# Editing a minibinder against a cupin domain

The target is a cupin type-2 domain-containing protein.

Target sequence: MKGYIVQLEDATRKNENYRQVLFTARHSQLVLMSLKPGEEIGEEVHDLDQFIRFEAGEGTVILDGESHAVTDGHAVVIPAGTRHNVVNRSKQGLLKLYSVYSPPEHKSGTVHRTKKEADADEHHHFDGKTSVG

Starting binder: SSNMSKEELIDELYEEYYKARAKLKDAAKKAIKGMSPEERAAFLKPFVKEMAKARREVDEFVRKVAQ

A model of the two together, with the target as the first chain:
């Protein structure tokens, strides 16, 4: 496959999986996430730059301990080394977002239906295998 | 031919890098299990710095090959 085209707003808003990798290239990876009410990704520090765009819901992004409210239309760029977390502040709605990781974080084609499934999956870091058409 | 093309060598360099990176990241995730937030930060900050050094090394090799 020479590239990947998706109506990203629609795909992000329709996604109900905690994590779904859509496309993986050598230097970037497109991933959808959906957080249930009160759910959080969990505190992380990456060796990559991460772009996040929020498409639906209300959340909080924490960057090196500083909290920032986010809603649909917000974006955040998290440089490598920044301690961060993303929290769904809503008690009733889903927080819908997509990320571009540079370079990739997850194995190509990874789907985690729930956060519990994602937390149990300790061996799904990107292994160099990209999406192929 | 007995020699890899530039493109094949670049592909192999990144594949080897990413395989090693995945193993180290898996090990780091396992090592921080059960740590406090402060302990995780203390472990991961230098780990991320070492990963950045490794990335610069593979990128430098790729640049030389691409010349």
């Amino acid at each position: 496959m020479k590239g990947y085209i998706v109506q990203l707003e629609d795909a992000t808003r329709k996604n109900e999986n905690y994590r779904q990798v859509l496309f993986t290239a050598r230097h970037s990876q497109l991933v959808l996430m959906s957080l249930k009410p009160g759910e959080e990704i969990g505190e992380e520090v990456h060796d990559l730059d991460q772009f996040i765009r929020f498409e639906a819901g209300e959340g909080t992004v924490i960057l090196d301990g500083e909290s920032h409210a986010v809603t649909d239309g917000h974006a955040v760029v998290i440089p490598a080394g920044t301690r961060h977390n993303v929290v769904n502040r809503s008690k009733q709605g889903l927080l819908k977002l997509y990320s571009v990781y540079s370079p990739p974080e997850h194995k190509s084609g990874t789907v985690h239906r729930t956060k519990k499934e994602a937390d149990a999956d300790e061996h799904h870091h990107f292994d160099g295998k990209t999406s192929v058409g | 031919s007995s020699n890899m093309s530039k493109e094949e060598l670049i592909d192999e360099l990144y594949e080897e890098y990413y395989k090693a990176r995945a193993k180290l990241k898996d090990a780091a995730k396992k090592a921080i299990k059960g740590m406090s937030p402060e302990e995780r930060a203390a472990f991961l900050k230098p780990f991320v710095k070492e990963m950045a050094k490794a990335r610069r090394e593979v990128d430098e090799f790729v640049r030389k090959v691409a010349q």

Every structure, gain, loss and tie described here is computed, not measured.

## Around target residues R83 and H125

Trial 1 makes the binder edits P37→E/A41→W in helix 2, where P37 grazes target E43 and A41 grazes target R83. Predicted affinity decreases sharply. No reliable pose emerges, and the starting design remains the baseline.

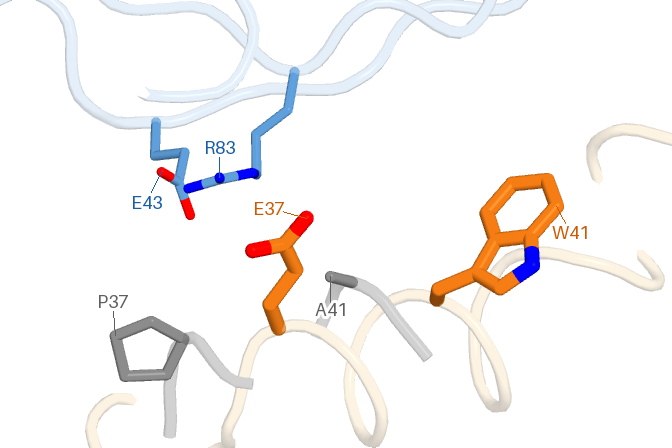
P37→E/A41→W overlaid on the baseline pose near target E43 and R83, with old side chains gray, new ones orange and target residues blue. The close-ups each come from a single predicted structure, whose polar contacts are dashed; the text follows the consensus of the predictions, so the two can differ.

Trial 2 pairs the same tryptophan with a helix 1 edit, I32→A/A41→W. I32 has no steady contact with the target. The pair scores far below the baseline, again without a dependable pose, and neither edit can be singled out.

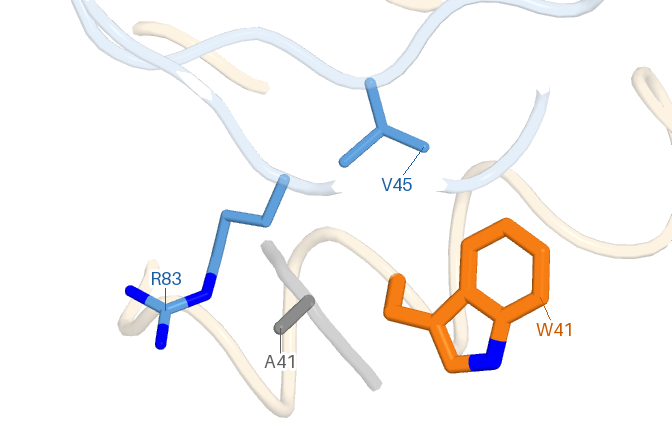
A41→W overlaid on the baseline pose, beside target V45 and R83.

Trial 3, A22→Y, enlarges a helix 1 alanine that rests against target H125. Computed binding goes down steeply. The binder's placement becomes uncertain, perhaps because a tyrosine ring cannot fit where a methyl group did.

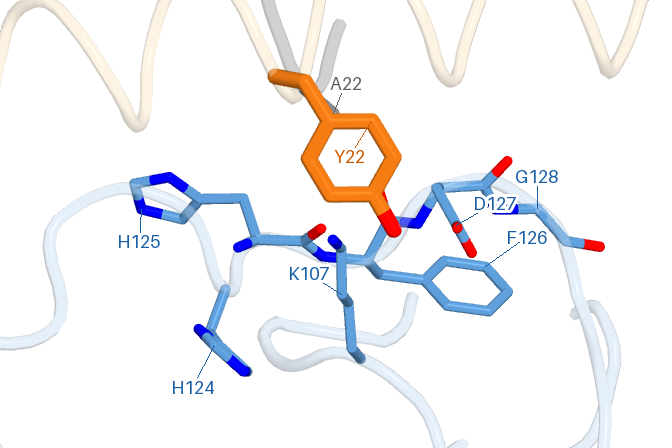
A22→Y overlaid on the baseline pose, near target K107 and H124 through G128.

## Around target residues R26, D47 and E43

Trial 4 is Y14→F/A41→W. Y14, in helix 1, lies against target R26 and H27, and the edit removes its hydroxyl. The modelled interaction gets much weaker. With no trustworthy pose and a second edit present, the hydroxyl's worth stays unknown.

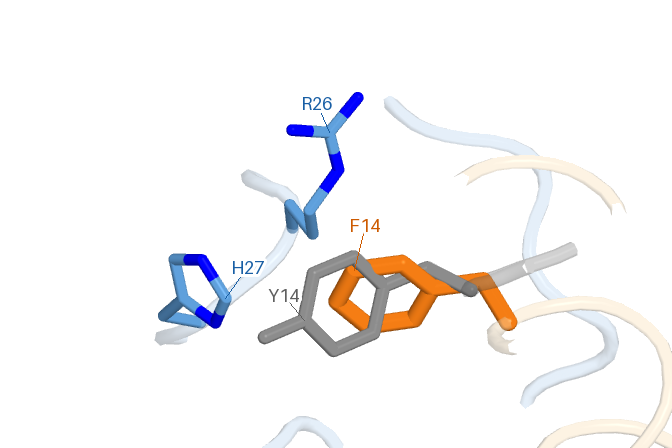
Y14→F overlaid on the baseline pose, beside target R26 and H27.

In trial 5, D11→E/M51→K, the helix 1 aspartate forms a salt bridge with target R26, while the helix 2 methionine leans on target D47. Predicted affinity decreases greatly, and no pose is convincing. Both new charges look complementary on paper, but charge alone does not ensure a fit.

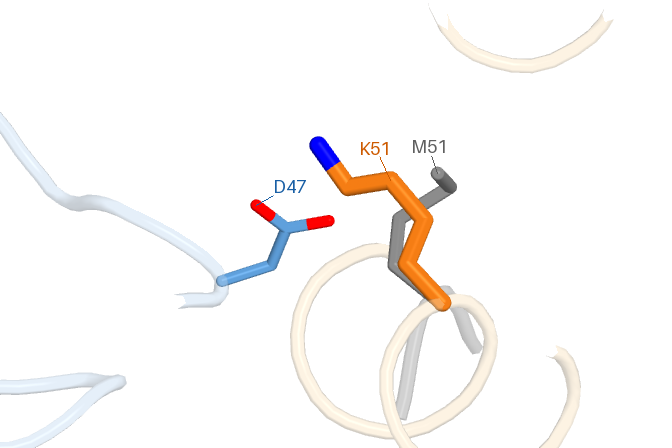
M51→K beside target D47.

Trial 6, D11→N/K33→T, neutralizes D11 and the loop residue K33, which form salt bridges with target R26 and E122, respectively. The variant scores far below the baseline and has no settled pose. Losing either charge pairing could be responsible.

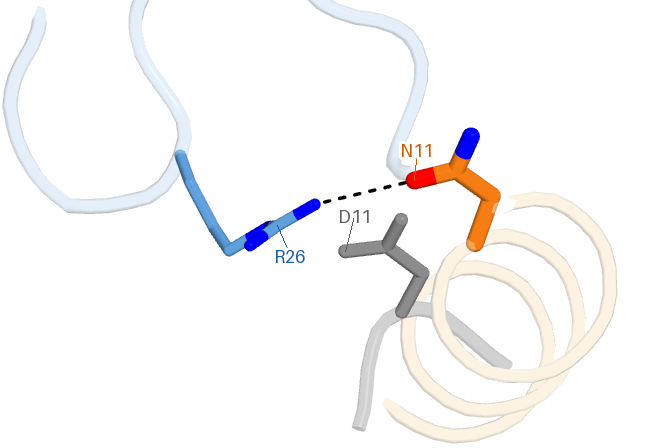
D11→N beside target R26.

Trial 7 tests P37→E alone, at the light contact with target E43. Computed binding goes down. The new glutamate sits near E43, so repulsion is a plausible cause. Contacts also rearrange elsewhere: binder R21 gains a salt bridge to target E105, but binder Y18 and R21 lose their hydrogen bonds to the target backbone.

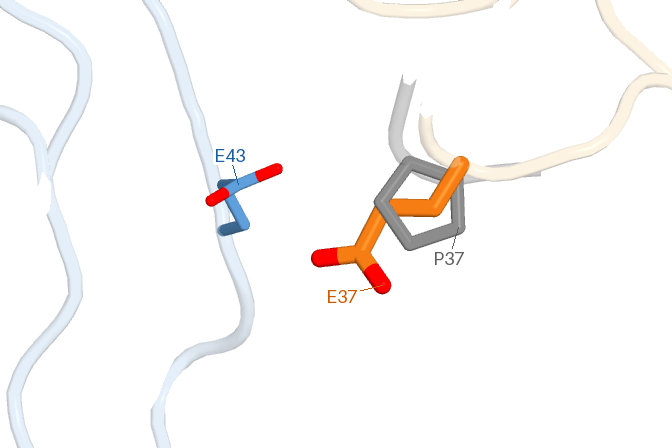
P37→E beside target E43.

## The target's 126–128 loop and the face of helix 2

Trial 8 is Y18→R/K45→N. Y18, in helix 1, hydrogen-bonds to the backbone of target R26 and packs against P103, F126, D127 and G128. Binder K45, in helix 2, pairs with target D64 and bonds to the backbone of G81. The modelled interaction gets far weaker, leaving no credible pose. Both edits replace well-connected residues, so either could matter.

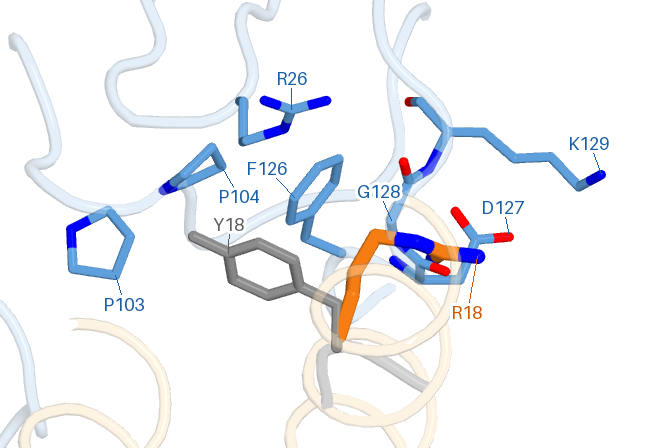
Y18→R overlaid on the baseline pose, among target R26, P103, P104 and F126 through K129.

Trial 9, A52→L, enlarges a helix 2 residue with no steady target contact. Predicted affinity decreases sharply. The pose is too uncertain to reveal why.

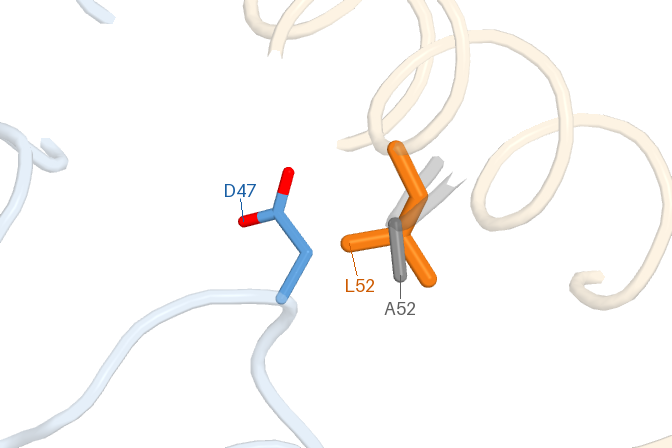
A52→L overlaid on the baseline pose, near target D47.

Trial 10 makes two helix 2 edits, A41→W/F61→E. A41 only brushes target R83, and F61 makes no lasting contact. Computed binding goes up substantially, and both edits enter the baseline.

W41 packs against target V45 and R83, plausibly because its broad ring suits both a hydrophobic side chain and an arginine. E61 makes no steady contact. Elsewhere, binder A22 reaches target D127, and binder K29 hydrogen-bonds to the backbones of target A118 and D121. Tryptophan cannot take sole credit, since it also appears in three much poorer variants and neither edit is tested alone.

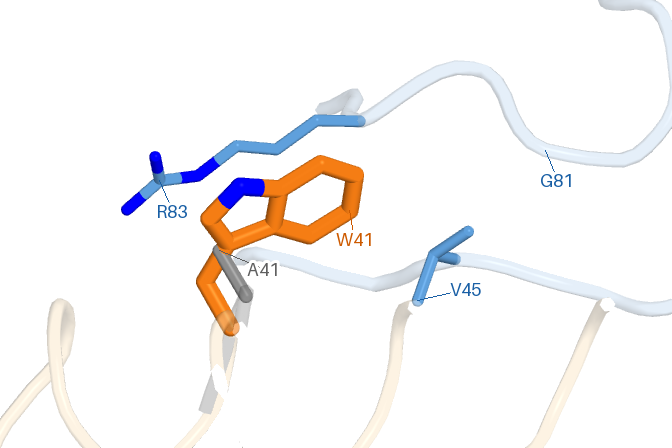
A41→W among target V45, G81 and R83.

Trial 11, Y18→T/R55→L, shrinks the well-connected tyrosine and replaces a helix 2 arginine that hydrogen-bonds to target H27 and rests on P103. It scores far below the new baseline. T18 still touches target F126 through G128 but loses P103 and the R26 backbone bond. L55 keeps P103 but loses H27. Shorter reach and lost hydrogen bonds probably contribute, and binder A22 and K29 shed contacts too.

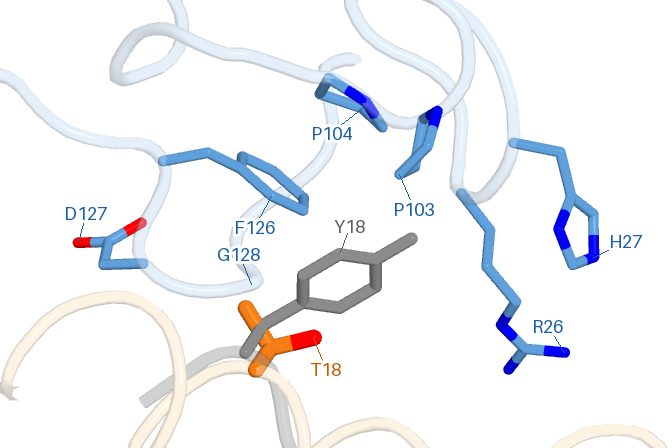
Y18→T among target R26, H27, P103, P104 and F126 through G128.

In trial 12, E15→F replaces a helix 1 glutamate that skims target D127. Predicted affinity is essentially unchanged, and the edit is not kept. F15 packs against target G128, apparently with little net benefit.

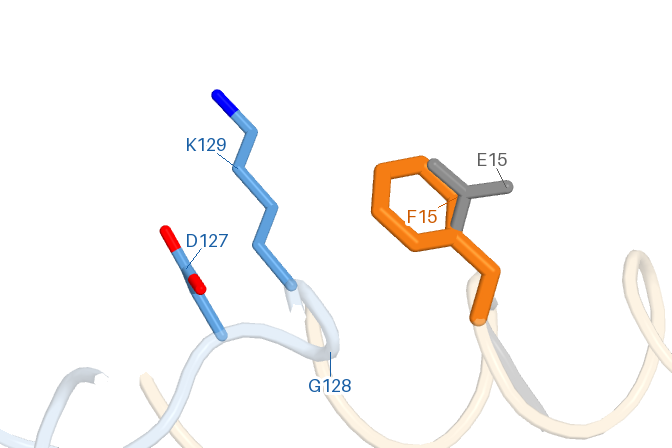
E15→F near target D127, G128 and K129.

Trial 13 is I10→K/E15→S, both in helix 1, where the old residues lightly touch target R26 and D127, respectively. The modelled interaction gets weaker. Neither replacement holds a target contact, and binder R55 leaves target P103. Lysine near R26 may be unfavorable, but the edits' effects cannot be separated.

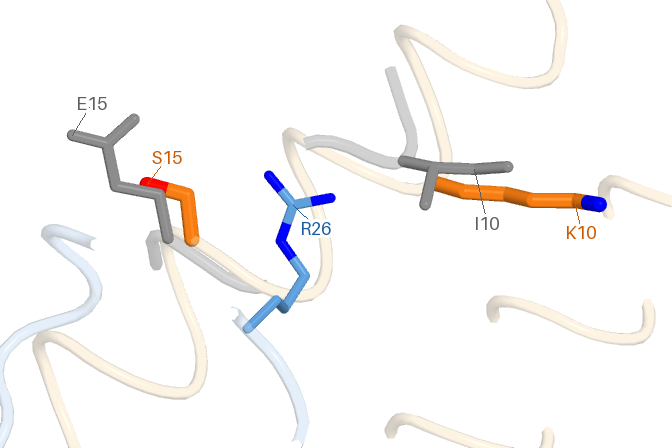
I10→K/E15→S, shown with target R26.

## From target D47 across to R26

Trial 14 repeats A52→L, now on the baseline carrying W41 and E61. The alanine still has no steady target contact. Computed binding goes up, and the leucine is carried forward.

L52 packs against target D47 and A80, probably covering surface that alanine cannot reach. Yet the same edit scores far below the starting design in trial 9. Its value depends on the rest of the binder, perhaps because W41 and E61 help helix 2 settle into place.

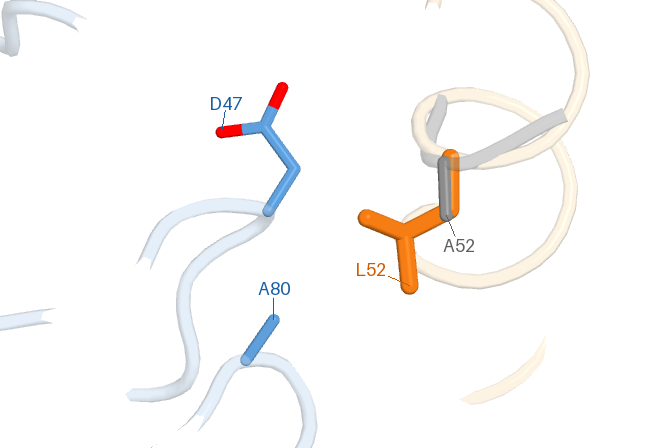
A52→L beside target D47 and A80.

Trial 15, D11→S/P37→L, changes the salt-bridge partner of target R26 and the proline that grazes target E43 and R83. Predicted affinity decreases steeply. The pose shifts: S11 bonds to the backbone of target D127 and touches G128, while binder Y14 leaves target R26 and H27 for F126 and G128. Y18 loses its R26 backbone bond, and L37 remains peripheral. D11 may anchor this end of the helix, though the leucine could also contribute.

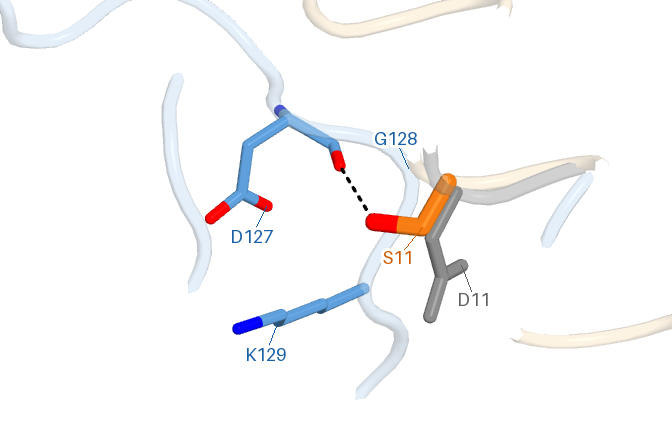
D11→S near target D127, G128 and K129, with the old binder overlaid on the new pose.

Trial 16 isolates Y18→R, replacing the ring that spans the target's R26 backbone, P103 and the 126–128 loop. The variant scores below the baseline. R18 keeps target F126 and G128 but loses the other contacts and brings a positive charge near R26. Binder Y14 also comes away from target R26 and H27. Repulsion and poorer packing are the likely reasons.

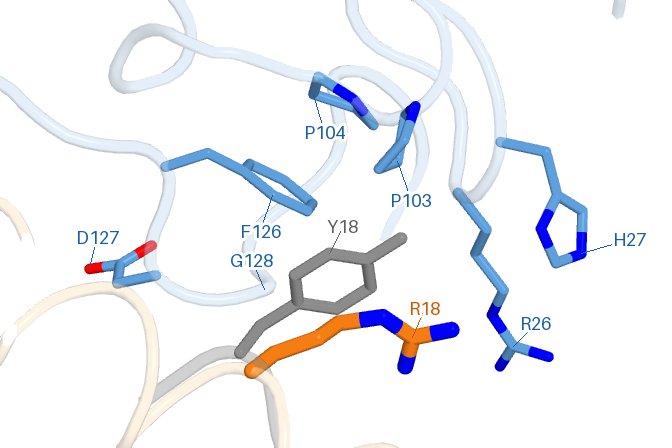
Y18→R among target R26, H27, P103, P104 and F126 through G128.

## What this target wants

The best design comes from trial 14 and carries A41→W/A52→L/F61→E. It scores far above the start, with a confidently predicted interface.

Final binder: SSNMSKEELIDELYEEYYKARAKLKDAAKKAIKGMSPEERWAFLKPFVKEMLKARREVDEEVRKVAQ

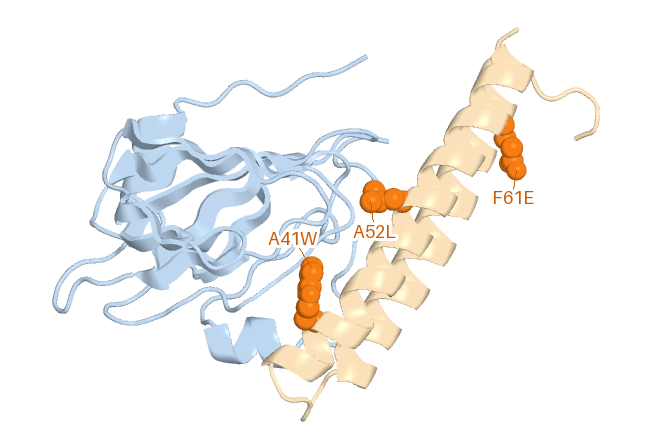
The whole final complex, with the target pale blue, the binder pale orange and side chains that differ from the start as orange spheres.

On helix 1, the predictions favor keeping D11 and Y14 against target R26 and H27, although both are only edited in pairs. Position 18 prefers tyrosine, which combines broad packing with a hydrogen bond, and position 22 prefers small alanine beside target H125. Binder R21 and K25 supply positive charge to target D47 and E105, D26 bonds to target H125, and K29 bonds to the target backbone, though none of these is edited.

On helix 2, the predictions favor W41 against target V45 and R83, accompanied by E61, and in that setting L52 against target D47 and A80. Binder L44, V48 and M51 add hydrophobic packing along target V45 through D47, while binder E38 pairs with target R83.

The modelled results argue against bulk at binder position 22, against giving up the salt bridge to target R26, and against placing like charges together, as with binder E37 near target E43 or binder R18 near target R26.